Target, a type II toxin-antitoxin system RelE/ParE family toxin from Pseudomonadota: MNLKPTKQALKAISKLDAKQYRQVVSAILALLSNPEPHDSQKLRGAPRGERRLDVGEYRVIYSFDDNSVEVLVVGKRNDGDVYSAWERSK

Starting antibody Fv: VH: EVQLVQSGAEVKKPGESLKISCKGSGYTFTDYFIGWVRQMPGKGLEWMGIIYPDDSSTRYSPSFQGQVTISADKSITTAYLQWSSLKASDTAMYYCARIDTYSNSDALDLWGQGTLVTVSS VL: DIVMTQTPLSSPVTLGQPASISCRSSQSLDKYEEIPSLSWLQQRPGQPPRLLIYELSKRFSGVPDRFSGSGAGTDFTLKISRVEAEDVGVYYCMQTFFGPFTFGGGTKVEIK

Folding the sequences together gives this model.
């Protein structure tokens, strides 16, 4: 399985402090082994089955297929900017 | 035992400063958010703001932005709510609550006992 | 900010009869999430609030099954199937979908 972060996701990840970077990146890498972990959920209005995963104060929006996990948006949870960014990335 | 224990009741005069505390125990403090809630006498609940103690990231309700300071000291598993200059209108019960970010529910599953703050001349 | 509007303000109920509390949000709570981040809290007289229902309809640990939550979009309901004396208090809905988090105005349940 291949990991495909968007430029927006990589930029958001690069701004994390060291502990949050490790936690968020570890959770993202775990998606390569299990793309539907119990603590993720499917998003409504997601024609490609996009899901969210929350890690500390951060929310990760991603999709996957048989070959890859695509990380679409990383941002703060309970902040409208994550969903606005996802709407723009559709 | 999993609990949030708040500091005791306070009687203050307008213009005085105050810092009240909320100590978490029995769980990993840095895995959860702490929120502060005001209840004025005879009134409903009001959301004041939230802190993630692990990195001290804070967000305030617009009504409370610039009116209070929310902080935490993760080394002693304690969150704080602070006023630099109290007003009579700050008279209320103040609760801290844990937000369950660990299981992704965002539910306020644990509440402190409350701290009554009375501000009168 | 998402405004949460509760009705009724007061719900006097005969012991053993059902109670129903309505909560309406100013914005959809399930636009992006299939399960809304909507909770119900109970505050008994002289006590701090406690969690009853989270994620729309899930009962918190130790909450009796006479409490149930339901709804969709902007309209949500807490039901108490058979009111007991210990259910006296004020009930609040709360959204944690979008910061700042907001409460409903509260509904007082009392025995008549």
């Amino acid at each position: 399985m291949n990991l495909k972060p968007t430029k927006q996701a990589l930029k958001a990840i690069s701004k994390l402090d060291a502990k949050q970077y490790r936690q968020v990146v570890s959770a993202i890498l775990a998606l390569l082994s299990n793309p539907e972990p119990h603590d993720s959920q499917k998003l409504r209005g997601a024609p490609r089955g996009e899901r969210r995963l929350d890690v500390g104060e951060y929310r990760v929006i991603y999709s996957f297929d048989d070959n890859s996990v695509e990380v679409l948006v990383v941002g703060k949870r309970n902040d409208g900017d994550v969903y606005s960014a996802w709407e723009r990335s559709k | 035992e999993v609990q949030l224990v708040q500091s005791g009741a306070e009687v203050k005069k307008p213009g005085e400063s105050l810092k009240i505390s909320c100590k978490g125990s029995g769980y990993t403090f840095t895995d959860y958010f702490i929120g502060w809630v005001r209840q004025m006498p005879g009134k409903g609940l009001e959301w004041m703001g939230i802190i993630y103690p692990d990195d001290s990231s804070t967000r305030y309700s617009p009504s409370f932005q610039g009116q209070v300071t929310i902080s935490a000291d993760k080394s002693i598993t304690t969150a704080y709510l602070q006023w630099s200059s109290l007003k009579a209108s700050d008279t209320a019960m103040y609760y801290c609550a844990r937000i369950d970010t660990y299981s992704n529910s965002d539910a306020l599953d644990l509440w402190g006992q409350g701290t009554l703050v009375t501000v009168s001349s | 900010d998402i405004v949460m509007t509760q009705t009724p303000l007061s719900s006097p109920v005969t012991l053993g009869q059902p109670a129903s509390i309505s909560c309406r949000s100013s914005q959809s709570l399930d636009k992006y999430e299939e399960i809304p981040s909507l909770s119900w809290l109970q505050q008994r007289p002289g006590q701090p609030p406690r969690l009853l229902i989270y994620e729309l309809s899930k009962r918190f640990s130790g909450v009796p099954d006479r409490f149930s939550g339901s709804g969709a979009g902007t309209d949500f309901t807490l039901k108490i199937s058979r009111v007991e004396a210990e259910d006296v208090g004020v009930y609040y809905c709360m959204q944690t979908f979008f910061g700042p988090f907001t409460f409903g105005g509260g509904t007082k349940v009392e025995i008549k």

Every structure and effect on binding described here is a computed estimate, with no experimental test behind it.

## Mutant 1: H:F33Y

Problem: H: and L: mark the antibody's heavy and light chains, each numbered sequentially, and target residues have no prefix. What does adding a hydroxyl in CDR-H1 with H:F33Y do?

Solution: Predicted binding is weaker. H:F33 rests against G56, E57 and R77, whereas the tyrosine mutant cannot be placed reliably. The site may lack room for the hydroxyl. The starting design remains the running best.

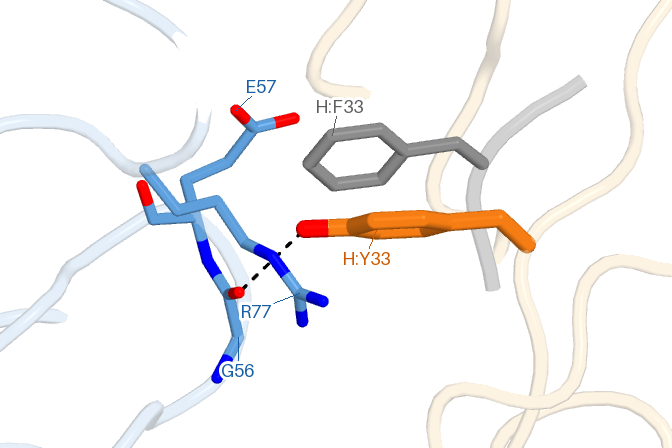
H:F33Y beside G56, E57 and R77, with the old side chain gray, the new one orange and target residues blue. In every panel, a dashed line is a polar contact in that particular model; some don't hold up in repeat predictions, and the text doesn't count them.

## Mutant 2: H:N104D

Problem: How does a negative charge in CDR-H3, H:N104D, fare?

Solution: Predicted affinity falls sharply. H:N104 hydrogen-bonds to the backbone of D39, and the mutant has no dependable binding geometry. Aspartate lacks the amide's donor and is probably repelled by D39 and D54. Asparagine stays.

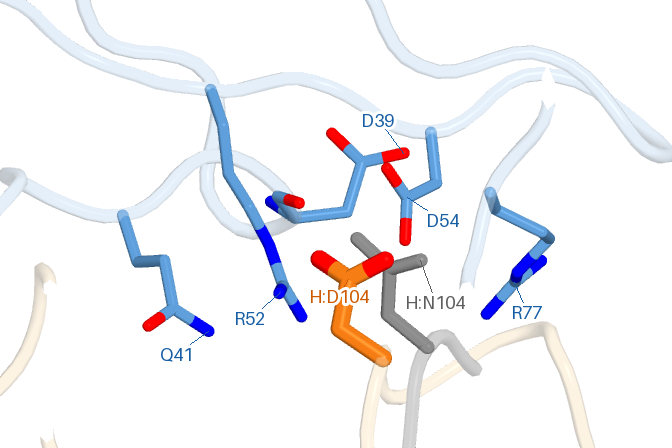
H:N104D overlaid on the earlier pose, near D39, R52 and D54.

## Mutant 3: H:T101D

Problem: What about aspartate elsewhere in that loop, H:T101D?

Solution: It is predicted to be strongly deleterious and is dropped. H:T101 lies against R77, so an acid might seem suitable, yet no convincing complex emerges. The neighboring D54 and E57 may outweigh any attraction to the arginine.

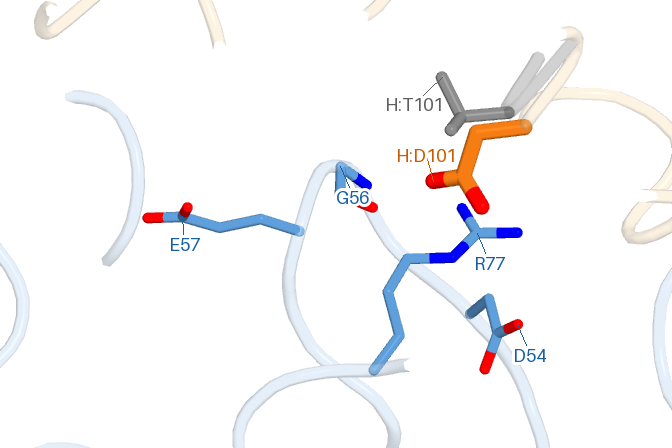
H:T101D superimposed on the earlier pose, with D54, E57 and R77.

## Mutant 4: H:D55A + L:F101Y

Problem: What follows from H:D55A + L:F101Y, in CDR-H2 and CDR-L3?

Solution: The pair is predicted to be neutral and is not kept. Alanine removes an acid close to E57, which it only grazes, but gives up a hydrogen bond to Q20. L:Y101 retains the ring's packing against N78 and adds a hydrogen bond to it, while L:T96 loses its backbone bond there. Gains and losses may cancel, though neither mutation is tested alone.

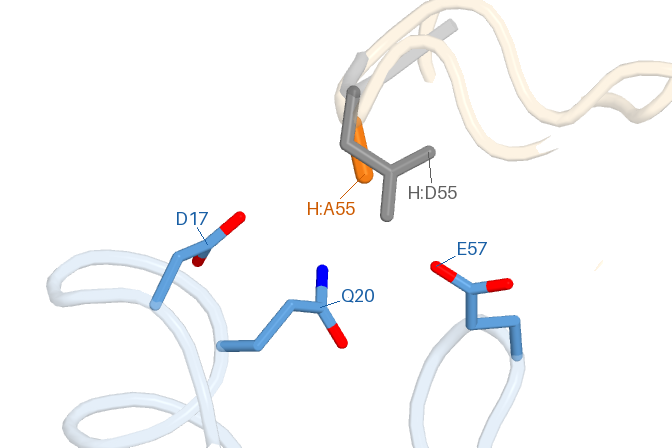
H:D55A with D17, Q20 and E57.

## Mutant 5: L:F98H

Problem: How does a smaller, more polar ring in CDR-L3, L:F98H, perform?

Solution: The modelled interface deteriorates greatly, so phenylalanine stays. L:F98 sits against G80 and Y83, while the mutant's placement is uncertain. A glycine and an aromatic ring plausibly offer a surface better covered by a hydrophobic side chain.

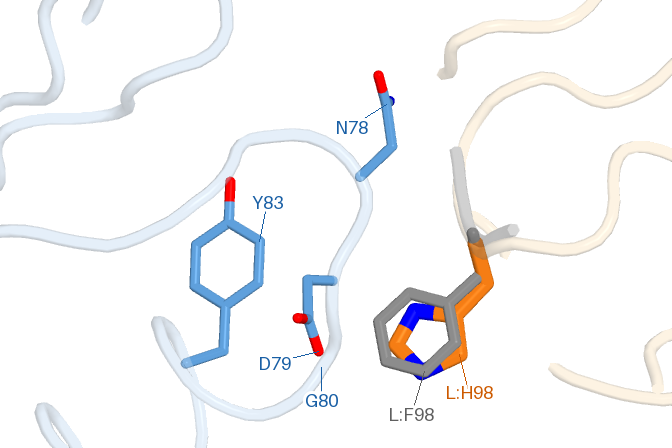
L:F98H laid over the earlier pose, by D79, G80 and Y83.

## Mutant 6: H:D106K

Problem: What happens when H:D106K reverses a charge in CDR-H3?

Solution: Predicted binding is far weaker, and the mutation is discarded. H:D106 forms a salt bridge with R77 and a hydrogen bond to N78. Lysine yields no trustworthy pose, presumably because it brings positive charge toward R77 and the nearby R52 and R59.

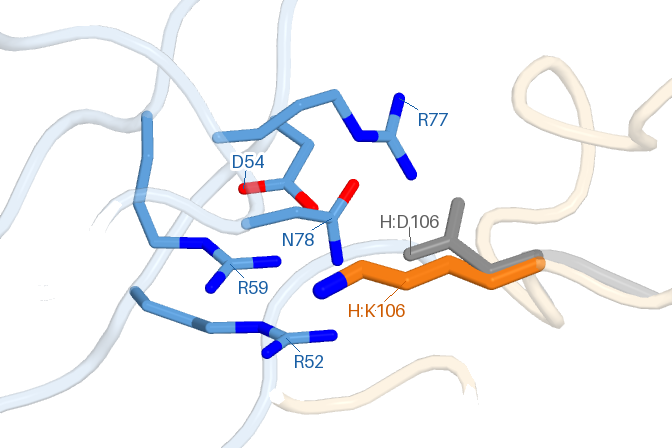
H:D106K on the earlier pose, among R52, R59, R77 and N78.

## Mutant 7: L:E33D

Problem: L:E33D shortens a CDR-L1 side chain while preserving its charge. What is the effect?

Solution: Predicted affinity falls steeply. L:E33 makes salt bridges with the target's R52 and R59 and hydrogen-bonds to Y83. The mutant cannot be docked with confidence, suggesting that aspartate is too short to reach these partners. Glutamate is retained.

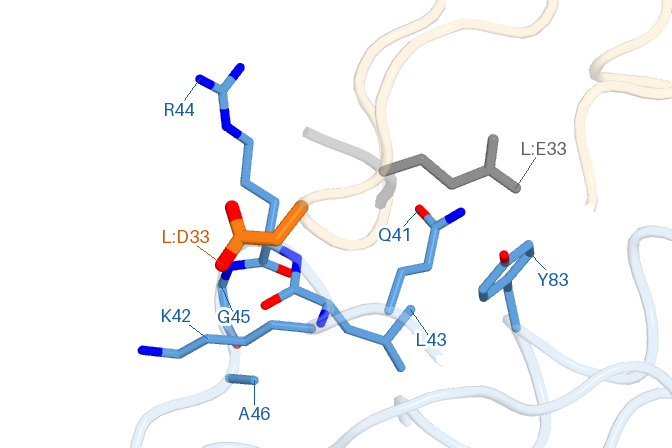
L:E33D overlaid on the earlier pose, near L43, R44 and Y83.

## Mutant 8: H:Y52L

Problem: What does exchanging a CDR-H2 ring for a branched chain, H:Y52L, do?

Solution: It is predicted to be highly deleterious and is set aside. H:Y52 covers G56, and with leucine the binding mode is unresolved. Glycine leaves its backbone exposed, which a flat ring probably fits better.

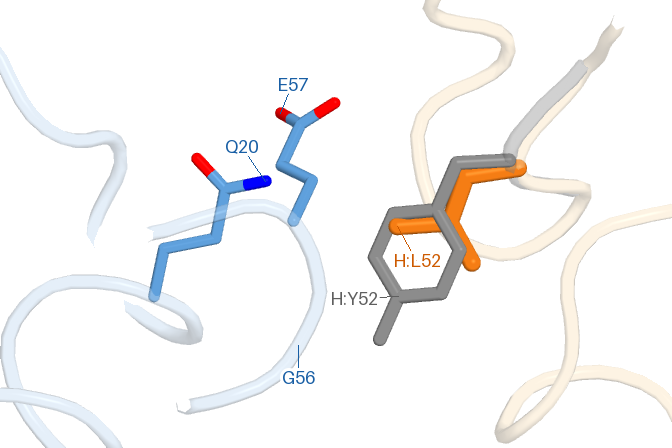
H:Y52L placed on the earlier pose, with Q20, G56 and E57.

## Mutant 9: L:Y32L

Problem: How does the same exchange fare in CDR-L1, as L:Y32L?

Solution: Predicted binding is much weaker. L:Y32 nestles against Y83, W86 and E87, hydrogen-bonds to E87 and pairs backbones with R44. No reliable complex is found with leucine, which lacks the hydroxyl and likely fills this aromatic patch poorly. The starting design is still the running best.

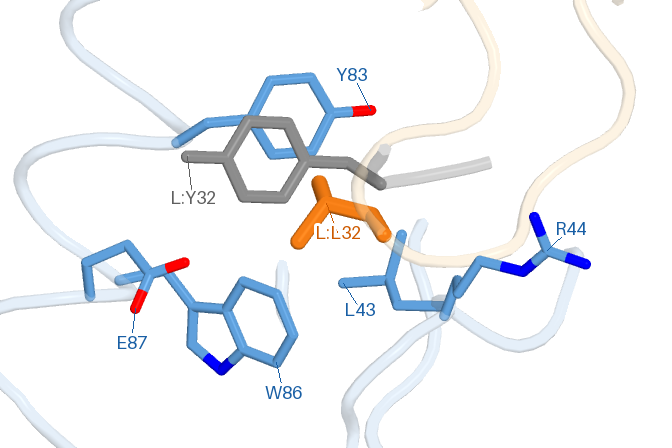
L:Y32L superimposed on the earlier pose, beside R44, Y83, W86 and E87.

## Mutant 10: L:G99T

Problem: What comes of giving a CDR-L3 glycine a side chain with L:G99T?

Solution: Predicted affinity rises greatly, making this the running best. Threonine preserves glycine's backbone-to-backbone hydrogen bond with N78 and adds a bond from its hydroxyl to the N78 backbone. That bond, perhaps helped by a stiffer loop, appears to outweigh the loss of H:F33 packing against G56.

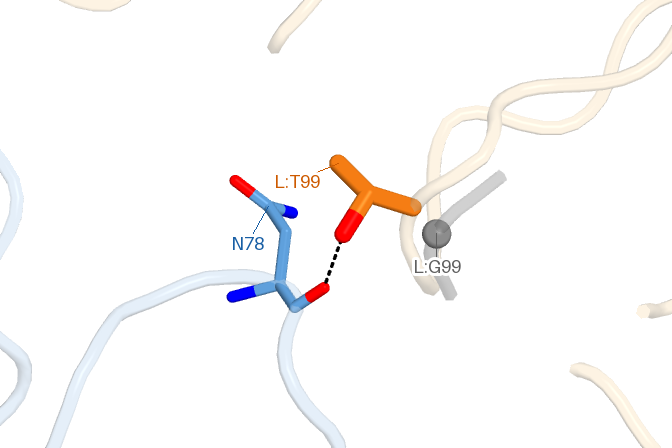
L:G99T next to N78.

## Mutant 11: L:T96I

Problem: With L:G99T carried forward, what does L:T96I do in the same loop?

Solution: The modelled interface deteriorates, and threonine stays. Either residue bonds to N78 through its backbone, so the direct contact does not explain the result. Elsewhere, some packing is gained, but the hydrogen bonds from H:D55 to Q20 and L:Y32 to E87 disappear, hinting at an indirect shift in fit.

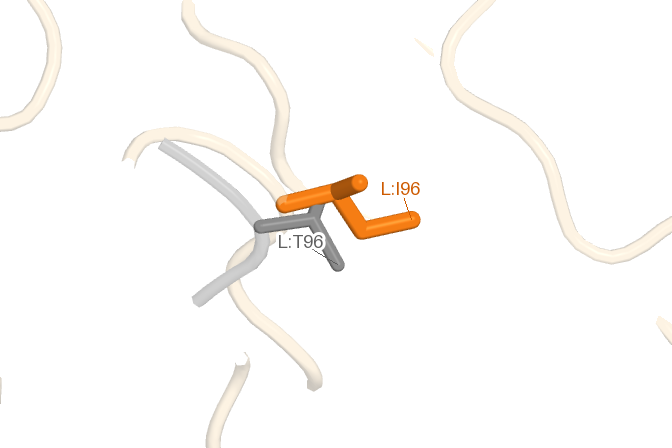
L:T96I, with no target residue close enough to show.

## Mutant 12: H:T101Q + H:N104S

Problem: How do two polar replacements in CDR-H3, H:T101Q + H:N104S, compare with the running best?

Solution: Predicted binding is weaker, so neither is kept. H:Q101 trades packing against R77 for a backbone bond to it, plus packing and hydrogen bonds with G56. H:S104 keeps the bond to the D39 backbone and adds a backbone bond to R52. However, H:Y52 leaves G56, and the bonds to Q20 and E87 are lost. Local gains may come at the expense of other loops, but the mutations' separate effects are unknown.

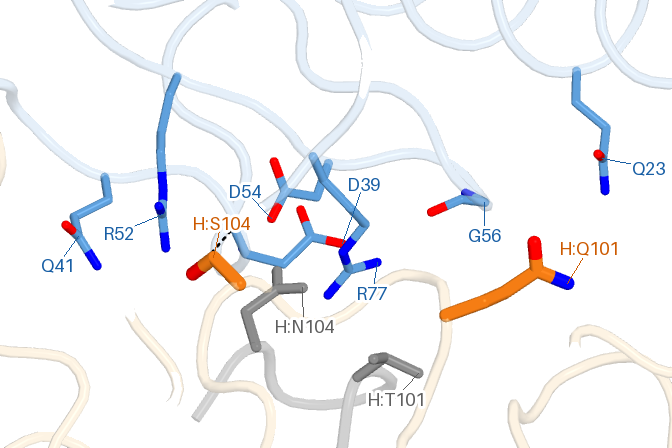
H:T101Q + H:N104S with D39, R52, G56 and R77.

## Mutant 13: H:R59E

Problem: What does the CDR-H2 charge reversal H:R59E bring?

Solution: Predicted affinity falls a long way, and arginine remains. H:R59 hydrogen-bonds to the backbone of R77, while the mutant gives no credible pose. Glutamate cannot donate to a backbone carbonyl, and the nearby D79 may repel it.

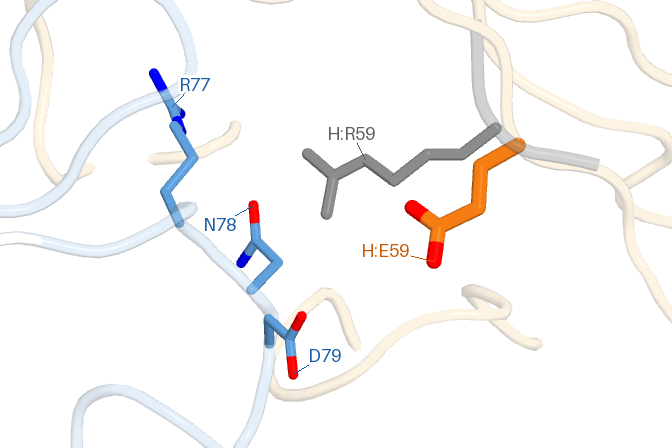
H:R59E near R77, N78 and D79.

## Mutant 14: H:T101I

Problem: How does a hydrophobic replacement in CDR-H3, H:T101I, turn out?

Solution: The modelled interface deteriorates severely, so the running best is unchanged. Isoleucine leans on G56 instead of R77, which it contacts through its backbone. Despite new contacts elsewhere, H:Y52 again loses G56 and L:Y32 its bond to E87. Together with the aspartate and glutamine mutants, this suggests the position suits a small, uncharged residue.

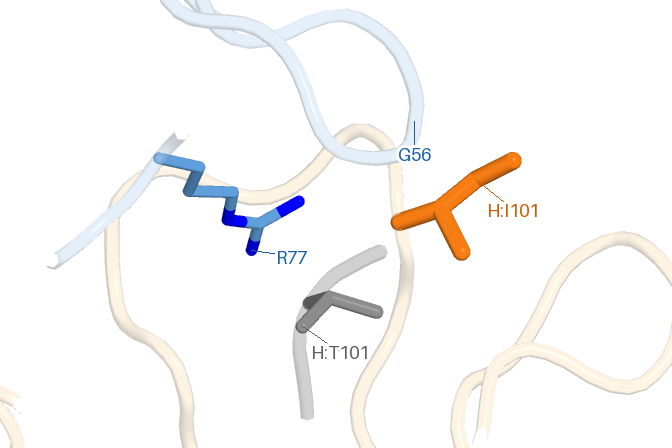
H:T101I beside G56 and R77.

## Mutant 15: L:F97L

Problem: What is the effect of replacing a CDR-L3 ring with leucine in L:F97L?

Solution: It is predicted to be beneficial and joins L:G99T in the running best. The backbone hydrogen bond to N78 is present before and after, so the contacts leave the gain unexplained. Unlike H:Y52 and L:Y32, this ring shows no packing against the target, which may be why it can be spared.

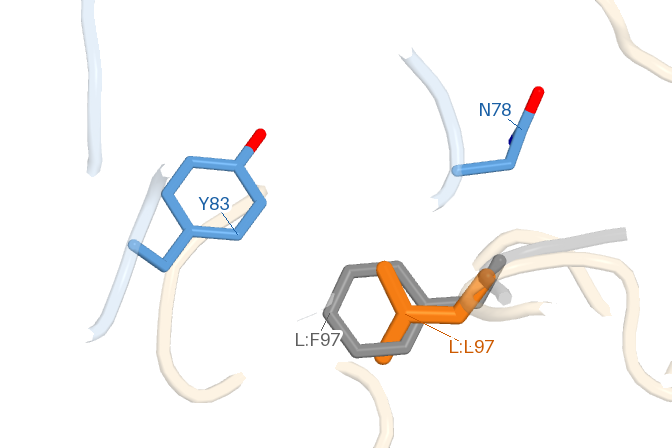
L:F97L with N78 and Y83.

## Mutant 16: H:D55S + H:N104K

Problem: What happens when H:D55S + H:N104K removes an acid from CDR-H2 and adds a base to CDR-H3?

Solution: Predicted binding is stronger, and both mutations are carried forward. H:S55 gives up the bond to Q20 but replaces a like-charge encounter with E57 by a hydrogen bond. H:N104, which bonds to R77 in the running best, becomes a lysine that forms a salt bridge with D39, lies against D54 and bonds to its backbone. Both plausibly suit these acidic surroundings, consistent with the H:N104D result, although neither can be credited alone.

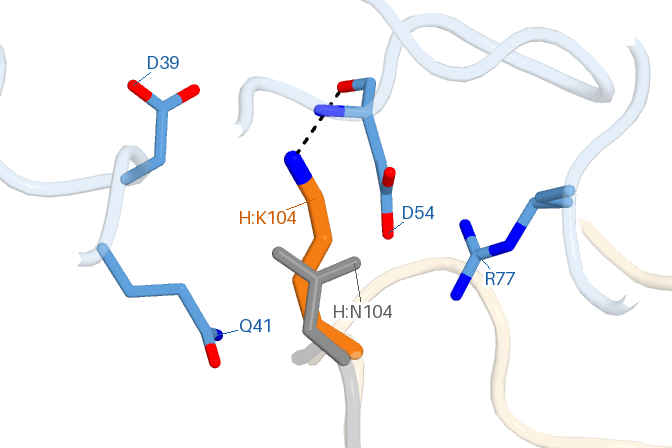
H:N104K among D39, Q41, D54 and R77.

## The overall best design

The best design carries H:D55S + H:N104K + L:F97L + L:G99T, and its predicted binding is far stronger than the starting design's, with a confidently modelled interface.

Its sequence: VH: EVQLVQSGAEVKKPGESLKISCKGSGYTFTDYFIGWVRQMPGKGLEWMGIIYPDSSSTRYSPSFQGQVTISADKSITTAYLQWSSLKASDTAMYYCARIDTYSKSDALDLWGQGTLVTVSS VL: DIVMTQTPLSSPVTLGQPASISCRSSQSLDKYEEIPSLSWLQQRPGQPPRLLIYELSKRFSGVPDRFSGSGAGTDFTLKISRVEAEDVGVYYCMQTLFTPFTFGGGTKVEIK

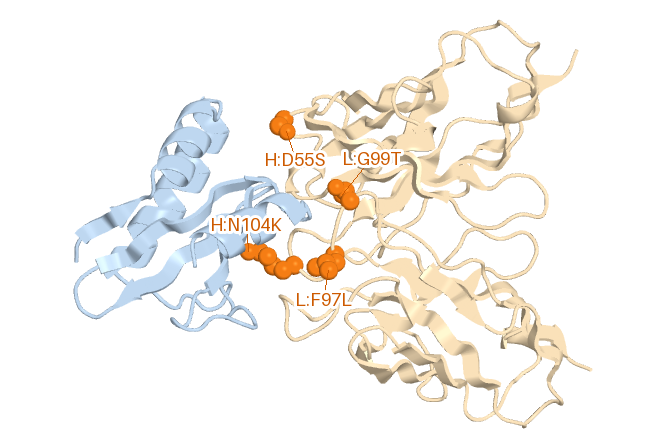
The whole final complex, with the target pale blue, the binder pale orange and the mutated side chains as orange spheres.

## What this target wants from a binder

The predictions favor a polar network around R77 and N78: an acid at H:106, arginine at H:59, and threonine at H:101 and L:99. The last of these, which adds a bond to the N78 backbone, gives the only large single-step gain. Nearby, threonine is preferred to isoleucine at L:96, and leucine to phenylalanine at L:97.

They also favor rings where the binder lies against the target: phenylalanine at H:33 and tyrosine at H:52 around G56 and E57, and tyrosine at L:32 and phenylalanine at L:98 around Y83. Charge is best matched locally, with a full-length glutamate at L:33 for R52 and R59 and, as a pair, lysine at H:104 and serine at H:55 for the acidic D39, D54 and E57.

The models argue against acids at H:59, H:101 or H:104, lysine at H:106, a shorter acid at L:33, extra bulk at H:101, and aliphatic or more polar substitutes for the packing rings where these are tried.